Recognition of a DUF4397 domain by a designed minibinder

The target was a DUF4397 domain-containing protein from Eubacteriales, possibly a single domain of it: MRQWNDKYSLVRILHAIPEGESVDIFLNDVPFFNDLSFTNFSPYVYVPEGDYRITVYVTNTKENPIIDQDISVSVNDILTIALILDEDKAELLFIEEDTEIASGQNAKVRAIHLAPVSPTVNILADGEVLFSNVSYKDITEYKEVEPKVYRVDLEVAENNKLIRSNQITINENRIYSFYALGNVPNVQIIQSLDGVTFMI

The starting minibinder had 87 residues: MFKNLTEERLKLIQEAADKVLDDYGLEDVESAFLILFPKISDDTGELYFNVLLIYYPDPDDKDDARYIKFTVYFNDEGAYAVVYKVD

Folding the sequences together gives this model.
Amino acid sequence: MRQWNDKYSLVRILHAIPEGESVDIFLNDVPFFNDLSFTNFSPYVYVPEGDYRITVYVTNTKENPIIDQDISVSVNDILTIALILDEDKAELLFIEEDTEIASGQNAKVRAIHLAPVSPTVNILADGEVLFSNVSYKDITEYKEVEPKVYRVDLEVAENNKLIRSNQITINENRIYSFYALGNVPNVQIIQSLDGVTFMI
Amino acid sequence: MFKNLTEERLKLIQEAADKVLDDYGLEDVESAFLILFPKISDDTGELYFNVLLIYYPDPDDKDDARYIKFTVYFNDEGAYAVVYKVD
């Protein structure tokens, strides 16, 4: 009787607006997620390919949306949509995720700079530069790394001033993204497990 | 392709969505659905997916979208659905 769309992507939302209130998210005016706070990801959702209207409101207001735009979900198997600031306006950044894990016993990692007033940064792992000259809204390529506990440092690229340091565990056969979020002096490094786990 | 949302499970969710639409007299209404990431029921151990079914009573007025929320549970005998919210 009915022909349903069989082509799906995995989609999640990241609230990356520093000092932003939590938000409620609607897709085609239907409640999609509620009470999403800064630094948090929604769960992944299986979303059919197609065109959608996304609206984002401060939680429990449902008026004067901070985002109201049409989006298209197509060709992507795994997608994180980040709520970010650009020149004091909320916007969406579409972040495509890799679907192929590293060979052998390794992992893949990348970095994404979503700290809007922060300088260009380097990301170091155990004192060695892993990603260099990562600017606001940059999404690096993935790099293969050995699984272990790393000391991950975020430094100002121009002068090597330390911004943030975390111990981060990397497990084998995983894909991770490191998100730099917030504003100087309170930039955070958030480790996220990418959605490829749900493909294999 | 998807580890948890297999072709067989997607087909059963599609059948559940068809039955939900039929039960509400919406069999001819333009619809689509999103599938939330699955969970395991603490009470029964069953794998389940929450489904957001979006429907358009007037296909010329996309601002008048409505929804039905239902859950599809999987067990050894197949799948069954439970509606828990209707707009």
């Amino acid at each position: 009787m009915r022909q349903w769309n069989d082509k799906y992507s995995l989609v999640r939302i990241l609230h990356a607006i520093p000092e932003g209130e939590s938000v409620d998210i609607f897709l085609n005016d239907v409640p999609f997620f509620n009470d999403l706070s800064f630094t948090n990801f929604s769960p992944y959702v299986y979303v059919p390919e197609g065109d959608y209207r996304i609206t984002v409101y401060v939680t429990n207001t449902k008026e004067n949306p901070i985002i109201d735009q049409d989006i298209s979900v197509s060709v992507n198997d795994i997608l994180t949509i980040a709520l970010i600031l650009d020149e004091d306006k909320a916007e969406l950044l579409f972040i495509e995720e890799d679907t192929e894990i590293a060979s052998g016993q390794n992992a893949k990692v990348r970095a994404i700079h979503l700290a809007p007033v922060s300088p260009t940064v380097n990301i170091l792992a155990d004192g060695e530069v892993l990603f260099s000259n990562v600017s606001y809204k940059d999404i690096t390529e993935y790099k293969e790394v050995e699984p272990k506990v790393y000391r991950v440092d975020l430094e100002v690229a121009e002068n090597n001033k330390l911004i943030r340091s975390n111990q981060i565990t990397i497990n084998e056969n995983r894909i991770y993204s490191f998100y730099a979020l917030g504003n100087v002096p309170n930039v955070q490094i958030i480790q996220s497990l990418d959605g490829v786990t749900f493909m294999i | 392709m998807f580890k948890n949302l297999t072709e067989e499970r997607l087909k059963l969710i599609q059948e559940a969505a068809d039955k939900v639409l039929d039960d509400y007299g919406l069999e001819d209404v333009e619809s689509a659905f999103l599938i939330l990431f699955p969970k395991i029921s603490d009470d029964t151990g069953e794998l389940y997916f929450n489904v957001l079914l979006i429907y358009y009573p007037d296909p010329d007025d996309k601002d008048d979208a409505r929804y039905i929320k239902f859950t599809v549970y999987f067990n050894d005998e197949g799948a069954y659905a439970v509606v828990y919210k209707v707009d």

The site lay along the target's strands and adjoining loops. The binder's first strand paired with the backbone at target Tyr44 and Tyr46, its first helix met target Arg2 and Trp4, and its N-terminal loop reached target Met199 and Ile200. All structures and binding outcomes here were computed predictions, not measurements. Each step mutated the parent, meaning the best binder so far.

The first step changed glutamine 14 to histidine and leucine 36 to arginine. Gln14, in the helix, had rested on target Trp4, and Leu36, in the first strand, on target Val45. In this variant, the binder's predicted hold was far weaker. His14 still met Trp4, but Arg36 left Val45 to hydrogen-bond with the backbone of target Phe32. A charge on this nonpolar surface was a plausible cause, although neither mutation was tested alone.

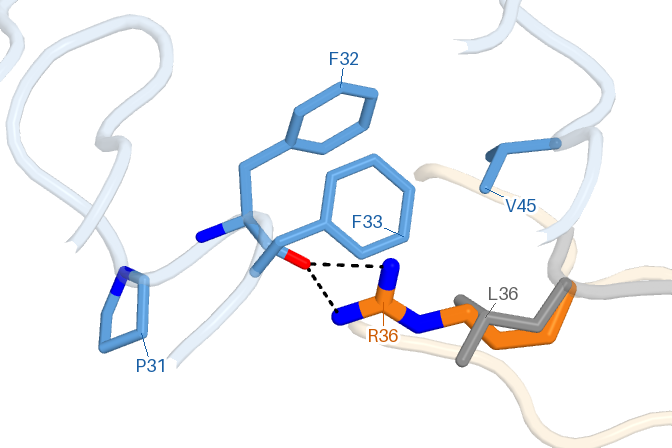
Leucine 36 to arginine near target Phe32 and Val45, with the old side chain gray, the new one orange and target residues blue. In every panel, a dashed line is a polar contact in that particular model; the text goes by what most predictions agree on, which may be fewer bonds.

Next came serine 31 to threonine and leucine 34 to valine. Loop residue Ser31 had touched target Trp4, while Leu34 reached from the strand to target Leu27, Phe32, Val47 and Pro48. The prediction was reduced binding. Thr31 kept Trp4 and added a hydrogen bond to target Arg2, but Val34 met only target Val45 and Val47, suggesting that it was too short for the hydrophobic patch.

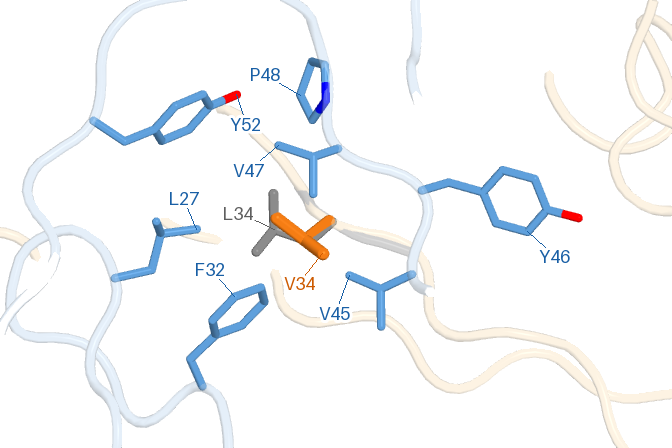
Leucine 34 to valine, with target Leu27, Phe32, Val45, Val47 and Pro48.

Leucine 21 to glutamate was paired with glutamate 27 to threonine. Helical Leu21 had lain against target Arg2 and Trp4, and the loop backbone at Glu27 had hydrogen-bonded to that arginine. With these mutations, the target was expected to be held far more weakly. Glu21 formed a salt bridge with Arg2 but lost Trp4, and Thr27 only grazed Arg2. The new charge pair apparently could not replace the lost contacts.

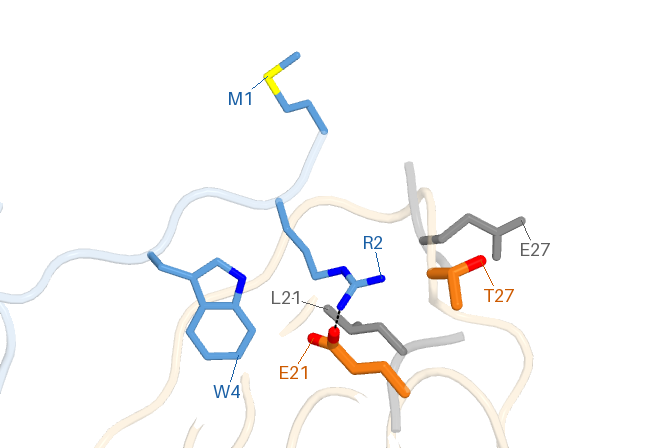
Leucine 21 to glutamate and glutamate 27 to threonine, with target Met1, Arg2 and Trp4.

Aspartate 63 to lysine reversed a loop charge that had sat near target Asp29 and formed a salt bridge with target Arg53. When introduced, it had little effect on predicted binding. Lys63 scarcely reached either residue, so the loss of a repulsion may have offset the loss of an attraction. The parent was retained.

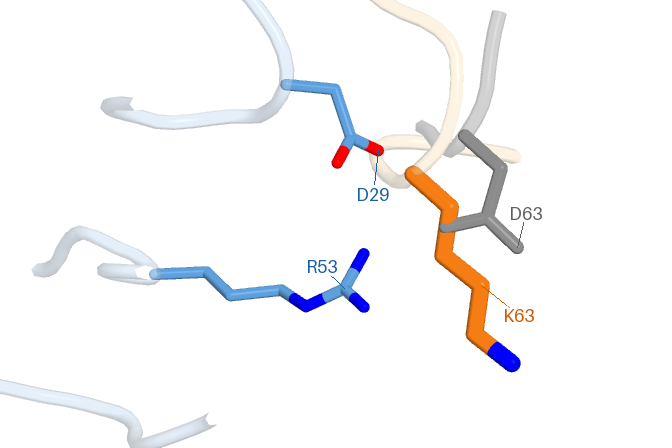
Aspartate 63 to lysine, with target Asp29 and Arg53.

The following step changed glutamate 30 to arginine and leucine 34 to glutamine. Loop residue Glu30 had only brushed target Arg2, whereas Leu34 occupied the hydrophobic patch. The variant's modelled grip was much weaker. Arg30 remained peripheral, Gln34 made only glancing contacts, and binder Tyr56 and Tyr67 lost target Asn28 and Val30, respectively. A polar amide probably suited the patch poorly.

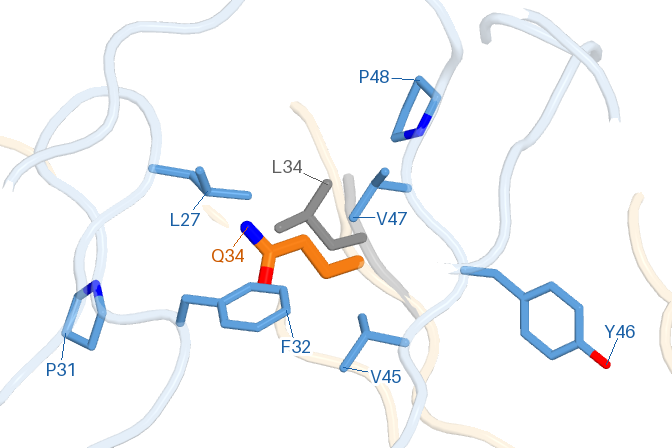
Leucine 34 to glutamine, with target Leu27, Phe32, Val45 and Val47.

Lysine 3 to methionine and aspartate 28 to glutamine both fell in loops. Lys3 had leaned on target Met199 and Ile200, and Asp28 had hardly touched target Arg2. The computed result was a reduction in binding. Gln28 stayed marginal, Met3 found no stable partner, and binder Phe2 lost target Tyr8, Leu10 and Tyr46, which suggested a loosened N-terminal loop.

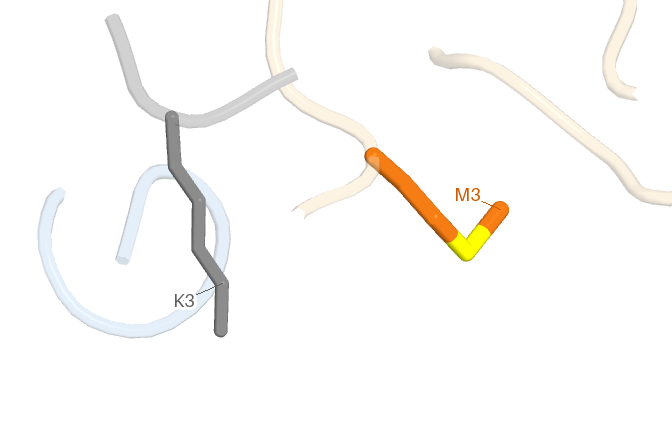
Lysine 3 to methionine, with the old binder laid onto the new pose and no target residue near enough to draw.

Leucine 34 to glycine then removed the side chain lying among target Leu27, Phe32, Val47 and Pro48. The target was predicted to be held far more loosely. Gly34 merely skimmed target Tyr46 and Val47, and the binder's N-terminal contacts rearranged. This single mutation supported what the valine and glutamine variants had implied: the patch needed nonpolar bulk.

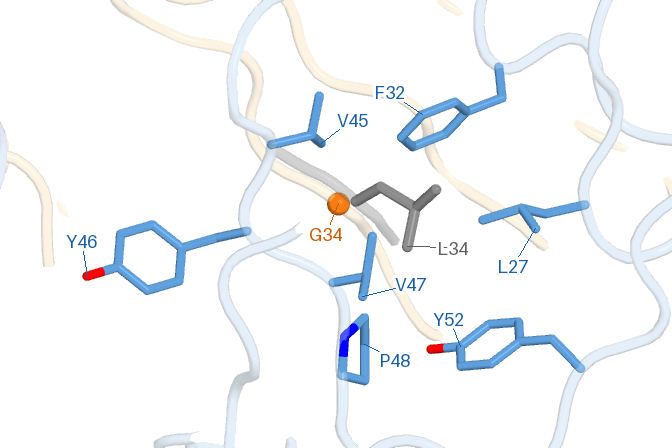
Leucine 34 to glycine, with target Leu27, Phe32, Val47 and Pro48.

Phenylalanine 37 to glutamine altered a strand residue that had paired backbones with target Tyr44 and lain against target Tyr46 and Phe198. Introduced alone, it improved predicted binding, and the variant became the parent. Gln37 kept both aromatic neighbours and hydrogen-bonded to the Tyr44 backbone. A slimmer, flexible side chain may have fitted this spot more easily than a ring.

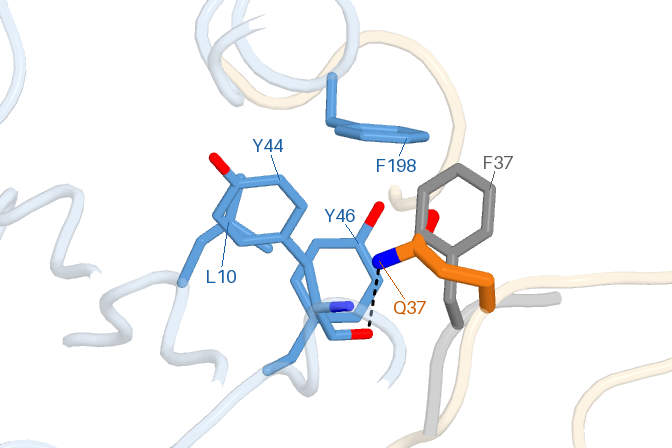
Phenylalanine 37 to glutamine, with target Leu10, Tyr44, Tyr46 and Phe198.

Leucine 21 to arginine revisited the helix position that touched target Arg2 and Trp4. In this variant, the predicted hold was weaker. Arg21 still met Trp4 but placed a positive charge beside Arg2, which lost its salt bridge to binder Asp18 and its hydrogen bonds to the binder backbone at Leu26 and Glu27. Repulsion had probably dislodged the target's arginine.

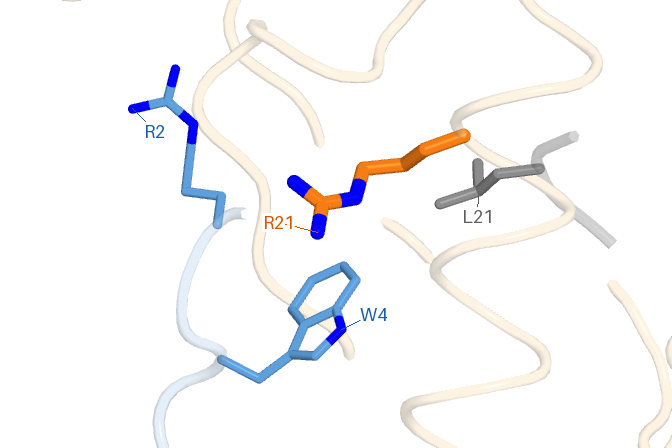
Leucine 21 to arginine, with target Arg2 and Trp4.

Glutamate 27 to aspartate accompanied glutamine 37 to leucine. Glu27 had bound target Arg2 through its own backbone, and Gln37 had contacted target Tyr44, Tyr46 and Phe198. The prediction was essentially unchanged binding, so the parent stayed. Asp27 preserved the backbone bond, and Leu37 touched the same aromatic residues without a hydrogen bond. Glutamine's earlier advantage may therefore have owed more to shape than to polarity.

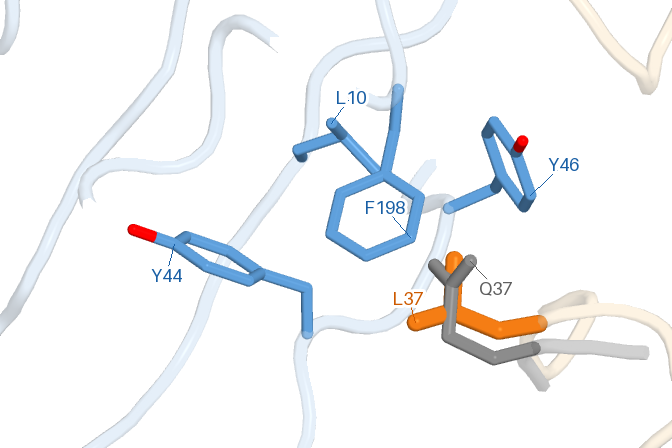
Glutamine 37 to leucine, with target Leu10, Tyr44, Tyr46 and Phe198.

Alanine 17 to glutamate, in the helix, came with phenylalanine 33 to tyrosine, in the first strand. Both old residues had touched target Trp4, and the binder backbone at Phe33 had hydrogen-bonded to target Tyr8. With this pair, the target was expected to be held more tightly, and both mutations were carried forward. Glu17 kept Trp4 and formed a salt bridge with target Arg2, although binder Asp18 lost Trp4. Tyr33 lay somewhere quite different, hydrogen-bonding to target Asn28 and touching target Pro48 and Tyr52, while binder Leu34 inherited the contacts with Trp4 and Tyr8. The strand appeared to have slipped by one residue, giving its side chains new partners. Neither mutation could be credited alone.

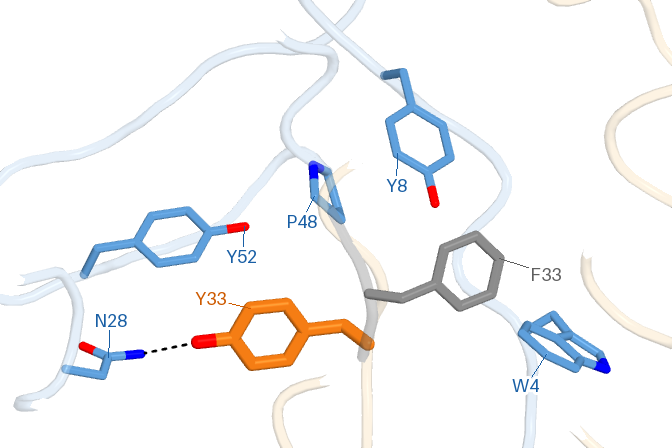
Phenylalanine 33 to tyrosine, with target Trp4, Tyr8, Asn28, Pro48 and Tyr52.

Glutamine 37 to phenylalanine restored the original residue at a position that now faced target Pro43 and Val45. In this parent it had no appreciable effect on modelled binding and was not kept. The ring met target Phe32, Phe33 and Val45. The earlier preference for glutamine had presumably lapsed because the position no longer lay beside target Tyr46 and Phe198.

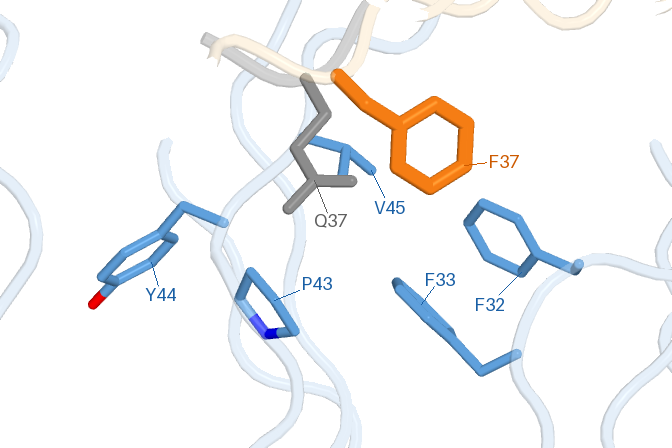
Glutamine 37 to phenylalanine, with target Phe32, Phe33, Pro43 and Val45.

Tyrosine 33 to leucine and proline 38 to asparagine were tried together in the same strand. Tyr33 had engaged target Asn28, Pro48 and Tyr52, and Pro38 had sat against target Tyr46 and Phe198. The variant's computed hold was far weaker. The pose shifted, leaving Leu33 with only a backbone hydrogen bond to target Tyr8 and Asn38 with no lasting contact. Losing packing at both ends of this stretch probably unseated it.

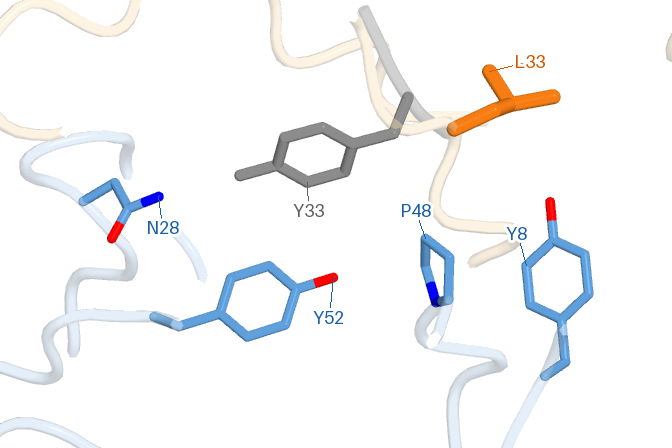
Tyrosine 33 to leucine, with target Tyr8, Asn28, Pro48 and Tyr52.

Glutamine 14 to valine was combined with isoleucine 54 to phenylalanine. Gln14 had touched target Trp4 and hydrogen-bonded to target Asp6, while Ile54, in the second strand, had met target Val30. Predicted binding was about the same, and the parent stood. Val14 kept Trp4, and Phe54 added target Asn28 and Tyr52, but binder Tyr33 lost target Pro48 and Tyr52. The gains and losses may have cancelled.

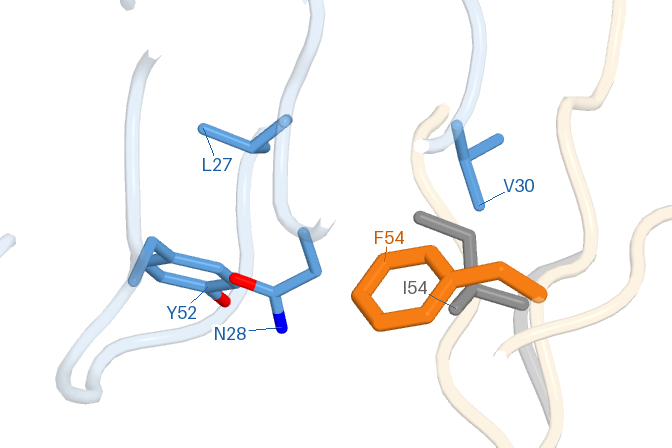
Isoleucine 54 to phenylalanine, with target Leu27, Asn28, Val30 and Tyr52.

Another step changed phenylalanine 2 to isoleucine and isoleucine 54 to tyrosine. Phe2 had nestled among target Tyr8, Ser9, Tyr46 and Met199, and Ile54 against target Val30. The target was predicted to be held much less tightly. Ile2 moved to target Ile200, Tyr54 hydrogen-bonded to target Asn28, and binder Tyr33 again lost its packing. Because that loss had been tolerated in the preceding step, removal of the Phe2 ring was the likelier cause, though it was not isolated.

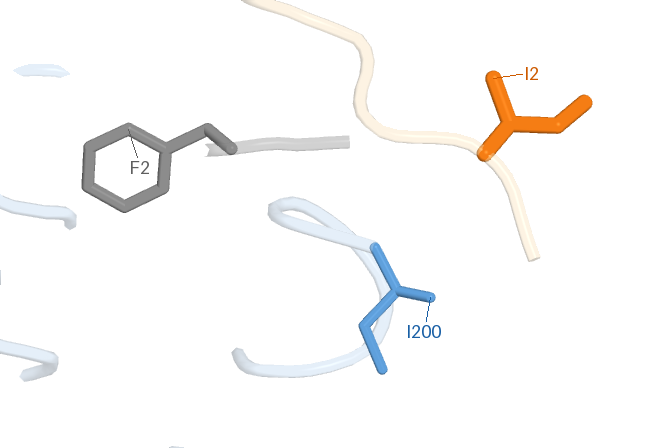
Phenylalanine 2 to isoleucine near target Ile200, with the old binder laid onto the new pose.

Glutamate 30 to aspartate and tyrosine 56 to threonine shortened two loop residues. Glu30 had grazed target Arg2, and Tyr56 had hydrogen-bonded to target Asn28. The prediction was diminished binding. Neither replacement kept a steady contact, and the threonine hydroxyl probably could not span the distance that the tyrosine had covered.

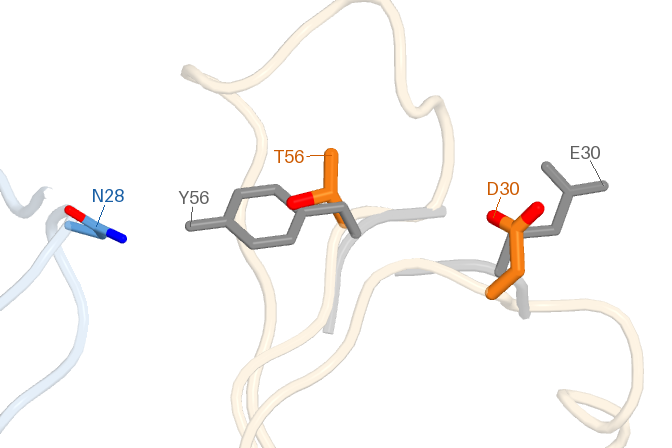
Tyrosine 56 to threonine and glutamate 30 to aspartate, with target Asn28.

Glutamine 14 to isoleucine and glutamate 17 to alanine changed the helix face against target Trp4. Gln14 had also hydrogen-bonded to target Asp6, and Glu17 had paired with target Arg2. With these mutations, the target was expected to be held more firmly, and the variant became the parent. Ile14 and Ala17 gave up those polar links but still touched Trp4, as binder Asp18 and Leu21 now did again, Asp18 with a hydrogen bond. A snugger enclosure of the indole ring seemed to outweigh the lost links, although the two contributions were not separated.

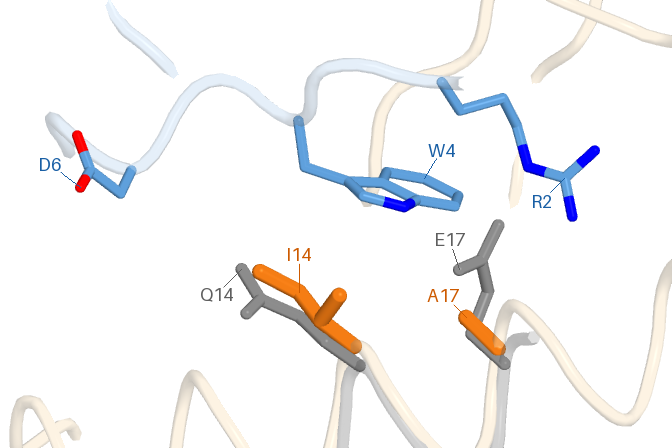
Glutamine 14 to isoleucine and glutamate 17 to alanine, with target Arg2, Trp4 and Asp6.

Tyrosine 33 to isoleucine was joined by leucine 34 to proline. Tyr33 had contacted target Asn28, Pro48 and Tyr52, while Leu34 had touched target Trp4 and bonded through its backbone to target Tyr8. When introduced, the pair left predicted binding about the same and was not adopted. Both residues kept the packing but lost the hydrogen bonds, perhaps offset by new backbone bonds to target Arg2 and Gln3. Tolerance of proline was consistent with position 34 having left the hydrophobic patch.

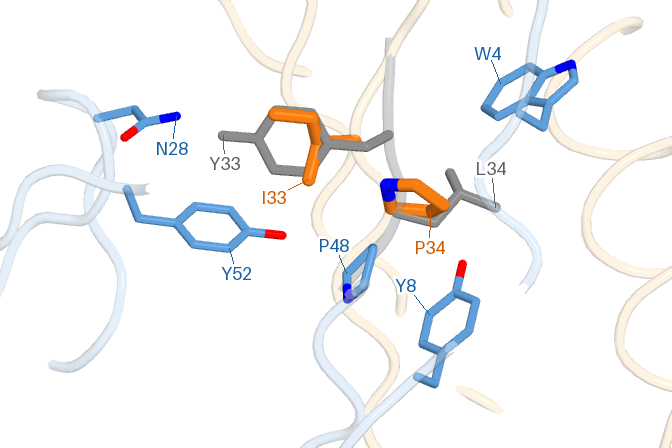
Tyrosine 33 to isoleucine and leucine 34 to proline, with target Trp4, Tyr8, Asn28, Pro48 and Tyr52.

The best design thus carried glutamine 14 to isoleucine, phenylalanine 33 to tyrosine and phenylalanine 37 to glutamine. It had a confidently modelled interface and was predicted to bind far better than the start. Its sequence was: MFKNLTEERLKLIIEAADKVLDDYGLEDVESAYLILQPKISDDTGELYFNVLLIYYPDPDDKDDARYIKFTVYFNDEGAYAVVYKVD

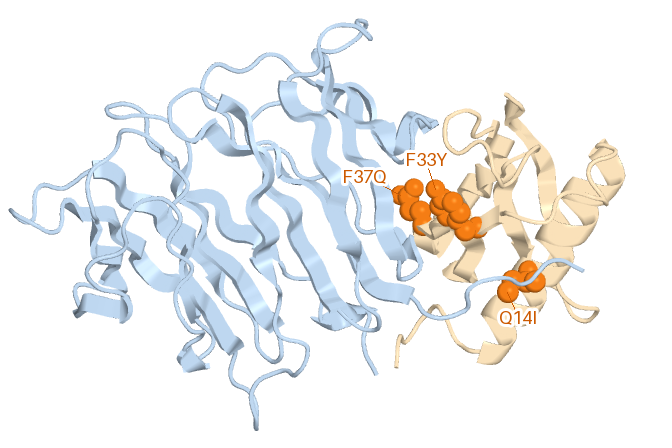
The final complex, with the target pale blue, the binder pale orange and side chains that differ from the start as orange spheres.

Overall, the predictions favored a nonpolar enclosure for target Trp4, built from binder Ile14, Ala17, Leu21 and Leu34, with a hydrogen bond from Asp18. Target Arg2 was held by binder Asp18, Asp22 and the following loop's backbone. Variants with either charge at binder position 21 fared worse.

Along the binder's first strand, the predictions favored covering the target's hydrophobic surfaces, whichever position supplied the side chain. The patch around target Leu27 and Val47 called for a bulky aliphatic residue, first Leu34 and finally Ile35. Binder Leu36 paired with target Tyr46, Pro38 covered target Phe198, and either tyrosine or isoleucine at position 33 served against target Pro48 and Tyr52. At the margins, the favored designs kept binder Phe2, Lys3 and Tyr56, although that evidence came from paired mutations. The changes to avoid were small or polar residues on the hydrophobic patch, positive charge beside target Arg2, and hydrogen bonds or salt bridges gained at the expense of packing.